# Nanobody replacements at a helical site on an acyl carrier protein

The site on this Bacteroidota acyl carrier protein sets charged and polar side chains right beside hydrophobic ones. A nanobody has to cover the greasy patches while compensating any polar groups that it cuts off from water. All structures here are modelled, and every statement about binding is a prediction from the modelled interface rather than a measurement.

Target sequence: MDKSQKLDEVMALALSVPLEEINDDLAYQSIPEWDSMSHMVLMTELETAFGISIETDDMLEMNTMPKVREILQKYGVMQTN

Starting nanobody: DVQLVESGGGLVQPGGSLRLSCAASGDFSILLEMGWYRQAPGKQRELVATILTLGTTDYADSVKGRFTISRDNAKNTVYLQMNSLRPEDTAVYYCNAEVLSRGEPPEDYWGQGTLVTVSS

Here is the predicted structure of the unmutated complex.
Amino acid sequence: MDKSQKLDEVMALALSVPLEEINDDLAYQSIPEWDSMSHMVLMTELETAFGISIETDDMLEMNTMPKVREILQKYGVMQTN
Amino acid sequence: DVQLVESGGGLVQPGGSLRLSCAASGDFSILLEMGWYRQAPGKQRELVATILTLGTTDYADSVKGRFTISRDNAKNTVYLQMNSLRPEDTAVYYCNAEVLSRGEPPEDYWGQGTLVTVSS
């Protein structure tokens, strides 16, 4: 299973949007479904899905799809061979 | 704790079809990934097909076009429709699920396996 495909599904489930809304232009407040409350829920769902504990400063930085991927890579969970 | 119960295996002639089912039960938040693996005698266990919660699928090259994985999230059940079966598909088929629970790392669970024999 591709970890990027897993991330996309987790994002869609957590934000309650169609999978098609998950693309590189998706960002905090770029759609109404991603706001301050859903952001905190999203961070919790990412921790659960990848089995990690995300630092608060990193959570604040994870506000676009590229940043989400970048930070998750920092935690060692977005690698392919 | 999570249990996976497989069914649908059996003896079938080449060109035949079987449908495997695997129902998950127990204490879990999300079944993120479910799938099927198989192990033939003297070989390593190999991936057959996987499916994520929203329907993203992946198939081994050897089964593409012949096997179809699907899931019913309301029943926590995954299916494998196997068509155009060949003798080389003979194996024990194992259900796998990646389970997410709050506060715990993802955990993989395995069924006990169901035997599929394709023989004339």

Numbering runs sequentially along each chain, not by an antibody scheme. Residues belong to the nanobody unless labelled as the target's. Each mutant is made from and compared with the parent sequence, the best design so far.

## 1. Leu52Ile, Thr56Asn

In CDR2, Leu52 rests against target Met1 and Glu9. Thr56 touches target Gln5 and hydrogen-bonds to target Glu9 through both backbone and side chain. The mutant ranks lower, and the model cannot place it reliably. Either shifted branching at 52 or altered hydrogen-bond geometry at 56 could disturb the fit around the glutamate.

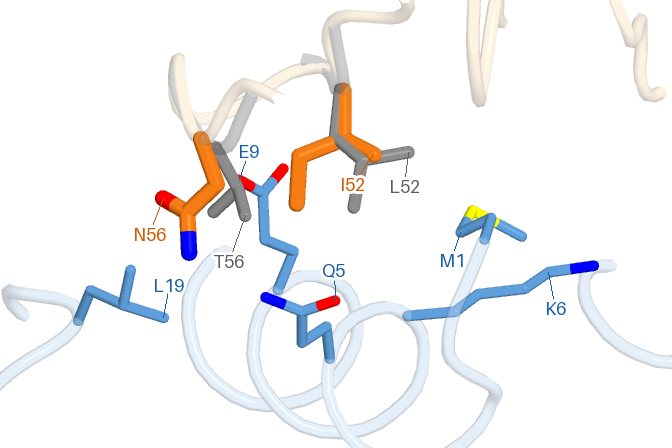
Leu52Ile and Thr56Asn overlaid on the parent pose near target Met1, Gln5 and Glu9, with old side chains gray, new ones orange and target residues blue. Each close-up shows one of several predicted models, with close polar atoms joined by dashes; the discussion ignores those that don't recur across predictions.

## 2. Leu54Ile, Arg102Gln

Leu54 lies against target Glu9 and Leu13, its backbone hydrogen-bonding to the glutamate, while Arg102 in CDR3 has no lasting contact. Predicted binding is weaker, with no dependable pose. Isoleucine branches closer to the backbone and may fit this loop less well, though the second replacement could contribute.

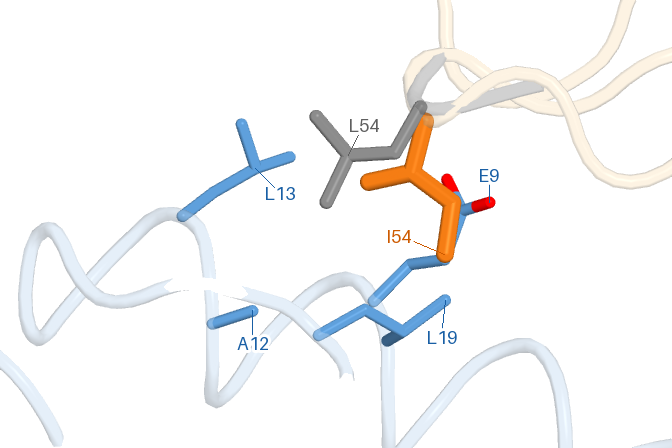
Leu54Ile overlaid on the parent pose beside target Glu9, Ala12 and Leu13.

## 3. Gly55Phe, Thr56Val

Gly55 grazes target Glu9, to which Thr56 is hydrogen-bonded. This mutant is less likely to bind, by the model, and its placement is uncertain. Valine keeps threonine's shape without the hydroxyl, and phenylalanine restricts the backbone freedom that glycine allows. Either might unsettle the loop.

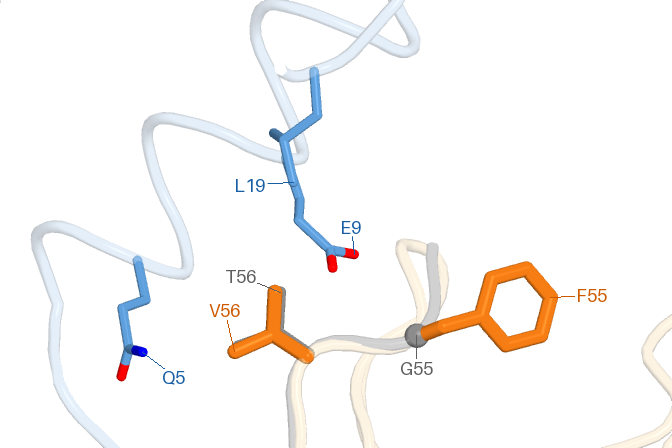
Gly55Phe and Thr56Val overlaid on the parent pose near target Gln5 and Glu9.

## 4. Ser101Asn, Arg102Pro

Ser101 only brushes target Thr48, and Arg102 has no regular partner. The mutant ranks higher and becomes the parent sequence, carrying both replacements forward. Asn101 and Pro102 each touch target Thr48 lightly, which hardly explains the gain. Proline may stiffen CDR3 in a useful shape, but its effect is not isolated.

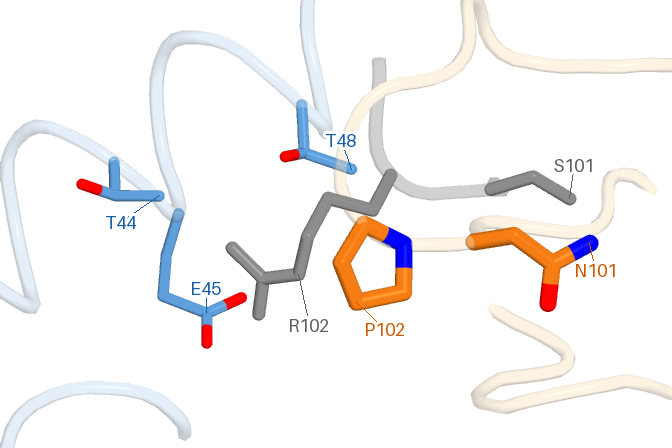
Ser101Asn and Arg102Pro near target Thr44, Glu45 and Thr48.

## 5. Glu33Asp, Thr53Arg

Glu33 in CDR1 skims target Met1. Thr53 makes a backbone hydrogen bond to target Glu9 and leans on target Leu13. Predicted binding is much weaker, and no trustworthy pose emerges. The contacts offer no explanation, and the result speaks only for this pair in this parent sequence.

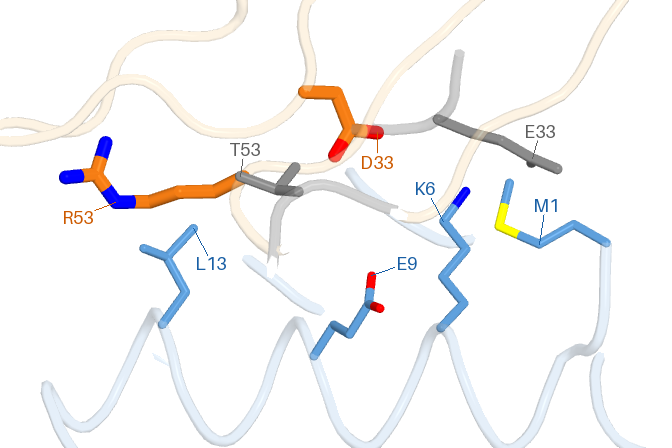
Glu33Asp and Thr53Arg near target Met1, Glu9 and Leu13.

## 6. Thr56Leu, Glu98Tyr

Thr56 hydrogen-bonds to target Glu9, and Glu98 in CDR3 forms a salt bridge with target Lys6. The mutant ranks far lower and has no settled position on the target. Leucine lacks the hydroxyl and tyrosine lacks the charge, so two charged target residues probably lose side-chain partners at once.

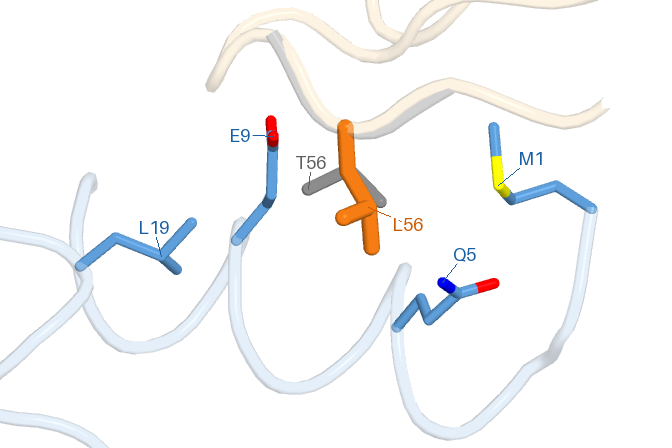
Thr56Leu overlaid on the parent pose near target Gln5 and Glu9.

## 7. Leu32Pro, Asp58Glu

Leu32 covers target Lys6 and Val10, while Asp58 sits against target Met1. By the model, binding is far less likely, and the complex is poorly defined. Proline reaches less far than leucine and constrains CDR1, which may uncover the patch. The longer acid at 58 could also matter.

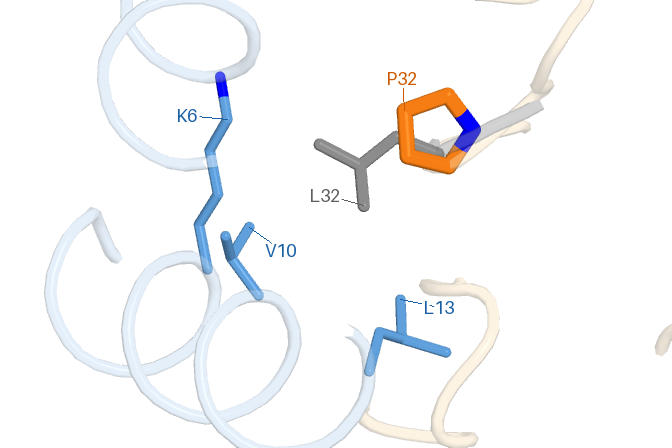
Leu32Pro overlaid on the parent pose near target Lys6, Val10 and Leu13.

## 8. Leu54Trp, Gly103Lys

In the current parent sequence, Leu54 keeps its backbone bond to target Glu9 and nestles among target Glu9, Leu13 and Leu19. Gly103 just reaches target Thr48. The mutant ranks much lower, without a credible pose. Tryptophan may be too bulky for the space leucine fills, although losing a CDR3 glycine is another possible cause.

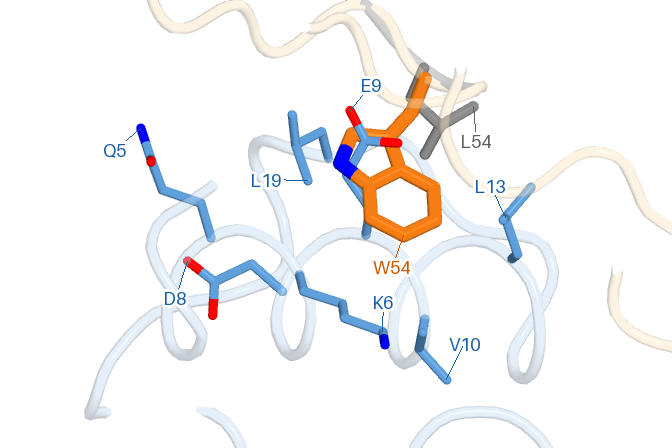
Leu54Trp overlaid on the parent pose among target Glu9, Leu13 and Leu19.

## 9. Thr53Arg, Thr56Ser

Both threonines hydrogen-bond to target Glu9, with Thr53 also touching target Leu13 and Thr56 touching target Gln5. Predicted binding is far weaker, and the model finds no convincing arrangement. Serine retains a hydroxyl, so if position 56 is responsible, threonine's methyl may matter too, for packing or for orienting that hydroxyl.

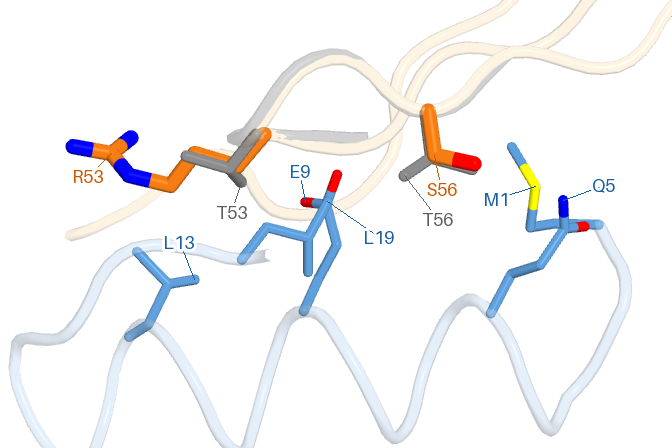
Thr53Arg and Thr56Ser overlaid on the parent pose near target Gln5, Glu9 and Leu13.

## 10. Asn101Ser, Pro106Ala

Asn101 grazes target Thr48, and Pro106 rests on target Gly51. The mutant ranks lower. Ser101 keeps the faint contact, while Ala106 only brushes target Thr48 and Ala49. Losing the proline ring's packing and rigidity is a plausible cause, but the return to serine may share in it.

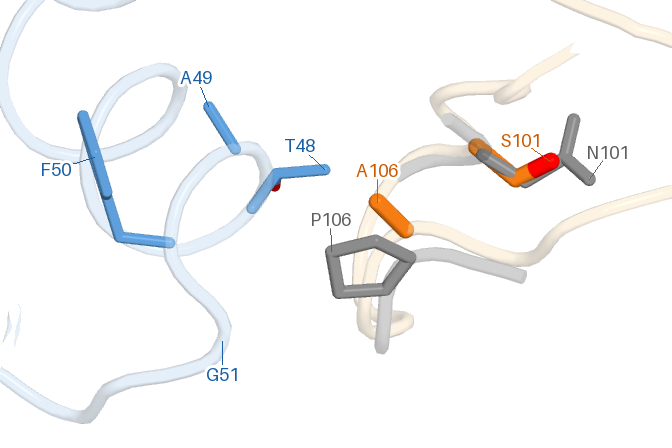
Asn101Ser and Pro106Ala near target Thr48, Ala49 and Gly51.

## 11. Glu33Asp, Glu98Phe, Asn101Arg

Glu33 and Asn101 make marginal contact with target Met1 and Thr48, respectively, and Glu98 pairs with target Lys6. The model makes this mutant much less likely to bind and leaves its pose unresolved. As in mutant 6, an uncharged ring displaces the salt-bridging glutamate, which makes position 98 the leading suspect.

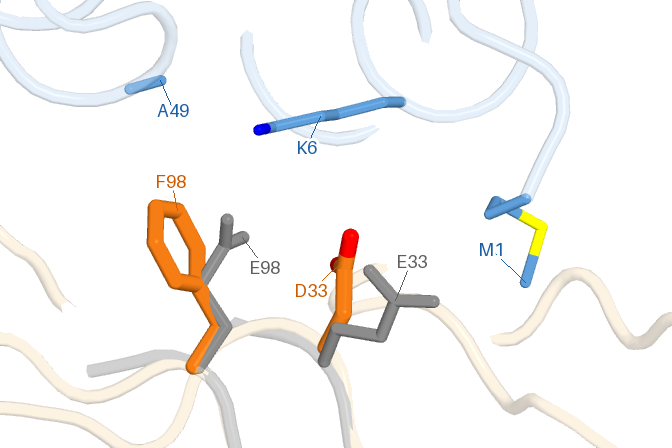
Glu33Asp and Glu98Phe overlaid on the parent pose near target Met1, Lys6 and Ala49.

## 12. Leu52Ala, Glu104Asp

Leu52 now lies against target Met1, Lys6 and Glu9, whereas Glu104 scarcely meets target Thr48. The mutant ranks far lower, and no reliable complex is obtained. Alanine probably leaves a gap where leucine meets the nonpolar parts of those side chains, though the CDR3 replacement is not tested separately.

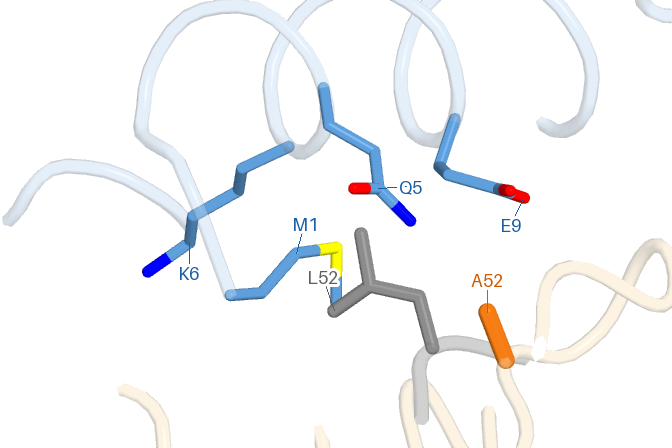
Leu52Ala near target Met1, Lys6 and Glu9.

## 13. Thr53Glu, Glu104Val, Pro106Ala

Thr53 contacts target Glu9 and Leu13, Glu104 skims target Thr48, and Pro106 sits on target Gly51. Predicted binding is weaker. Glu53 preserves the backbone bond and the leucine contact, Val104 stays marginal, and Ala106 makes a backbone-to-backbone hydrogen bond with target Thr48. That bond may not repay the lost proline, and an added acid near target Glu9 could be repulsive.

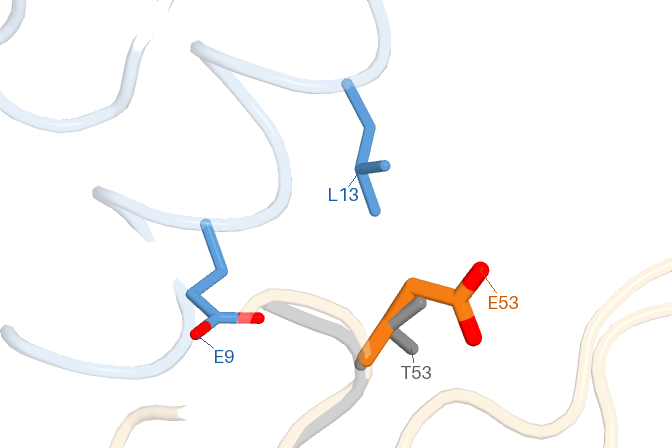
Thr53Glu beside target Glu9 and Leu13.

## 14. Thr53Arg, Leu54Asn

Both old residues bond to target Glu9 through their backbones and touch target Leu13, with Leu54 also reaching target Leu19. This mutant ranks much lower and cannot be docked with confidence. Asparagine puts a polar amide against two leucines. Together with the isoleucine and tryptophan mutants, this suggests that position 54 needs both leucine's hydrophobicity and its shape.

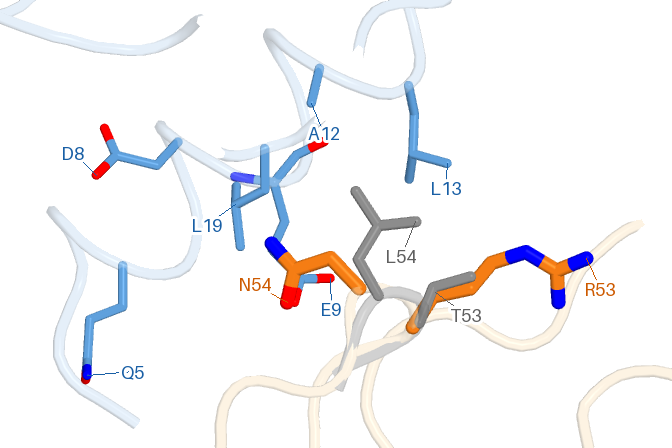
Thr53Arg and Leu54Asn overlaid on the parent pose near target Glu9, Leu13 and Leu19.

## 15. Leu32Tyr, Leu52Phe

Leu32 contacts target Lys6 and Val10, and Leu52 contacts target Met1, Lys6 and Glu9. Binding is far less likely, by the model, which gives no firm pose. Two rings may crowd the same stretch of helix, or tyrosine's hydroxyl may lack a partner. Position 52 has now been made smaller, larger and differently branched, each time in a lower-ranking mutant.

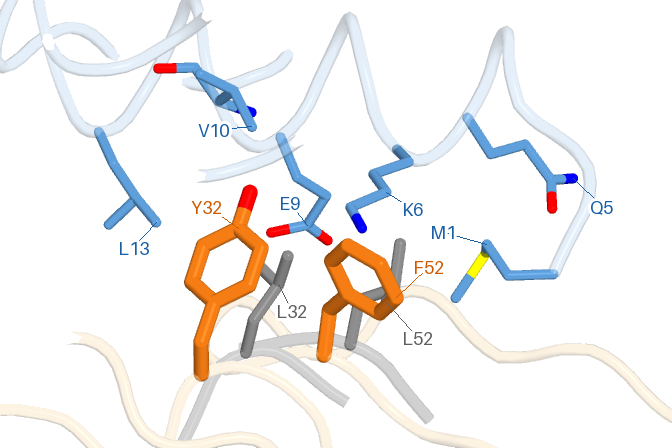
Leu32Tyr and Leu52Phe near target Met1, Lys6, Glu9 and Val10.

## 16. Leu32Phe, Thr53Arg, Asp58Asn

Leu32 lies over target Lys6 and Val10, Thr53 engages target Glu9 and Leu13, and Asp58 touches target Met1. Predicted binding is much stronger, and all three replacements enter the parent sequence.

Phe32 extends its packing to target Glu9, and Asn58 hydrogen-bonds to target Gln5. Arg53 keeps threonine's contacts, with no salt bridge seen. Pro106 shifts from target Gly51 to Phe50. Broader packing, the new hydrogen bond and a less negative charge facing an acidic protein could all help. Arg53 also appears in three far lower-ranking mutants, so its effect likely depends on its companions.

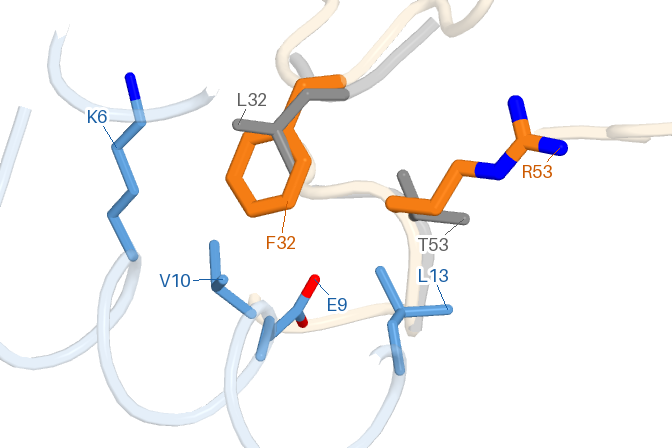
Leu32Phe and Thr53Arg near target Lys6, Glu9, Val10 and Leu13.

## 17. Ser29Gly, Glu33Asp

Ser29 has no persistent target contact, while Glu33 now rests against target Met1. The mutant ranks higher, and both replacements are kept. Gly29 remains free of steady contact and Asp33 still meets target Met1, so the contacts leave the gain unexplained. CDR1 may settle better around Phe32. Asp33 and Arg53, the unfavorable pair of mutant 5, are accommodated in this changed background.

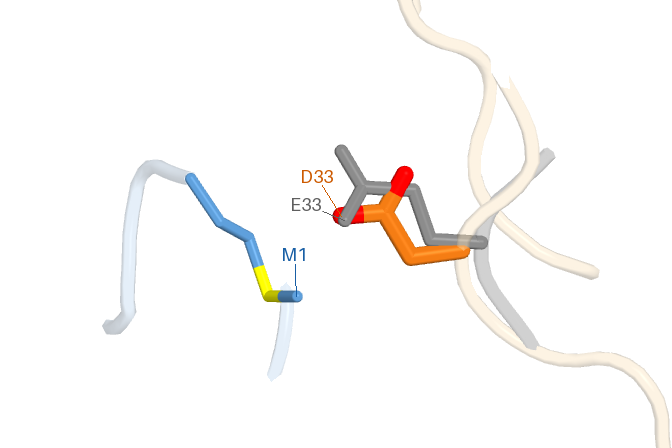
Glu33Asp beside target Met1.

## What this target asks of a binder

Mutant 17 is the best design overall. It ranks far higher than the start, and its modelled interface is confident.

Final nanobody: DVQLVESGGGLVQPGGSLRLSCAASGDFGILFDMGWYRQAPGKQRELVATILRLGTTNYADSVKGRFTISRDNAKNTVYLQMNSLRPEDTAVYYCNAEVLNPGEPPEDYWGQGTLVTVSS

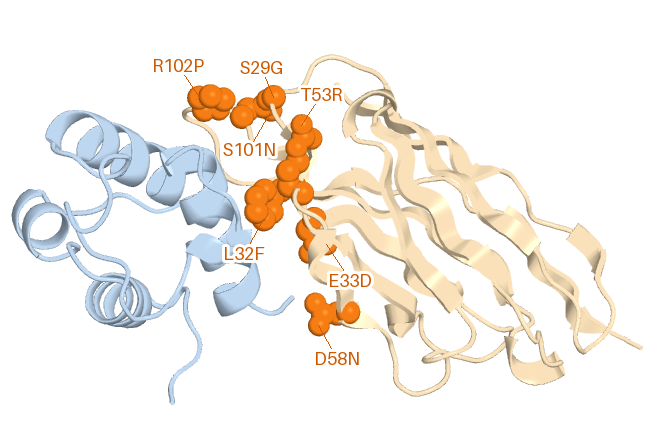
The whole final complex, with the target pale blue, the nanobody pale orange and side chains that differ from the start as orange spheres.

The predictions favor a CDR2 that cradles target Glu9 with backbone hydrogen bonds from positions 53 through 56, plus the Thr56 hydroxyl. Leucine is preferred at 52, against target Gln5 and Glu9, and at 54, against target Glu9 and Leu13. Position 53 can carry arginine in a suitable background, and a neutral amide at 58 reaches target Gln5.

In CDR1, the favored design spreads Phe32 across target Lys6, Glu9, Val10 and Leu13, with Asp33 against target Met1. In CDR3, it keeps an acid at 98 for target Lys6, Leu100 against target Ala49, and Pro106 against target Phe50 and Gly51. Gly29, Asn101 and Pro102 accompany predicted gains with little direct contact.

The predictions discourage reshaping Leu52, Leu54 or Thr56, even conservatively, putting an aromatic in place of Glu98, or trimming Pro106 to alanine. Proline or tyrosine at 32 and a bulky ring at 55 also appear only in lower-ranking mutants. Every mutant combines replacements, so these preferences are inferences, strongest where several mutants agree.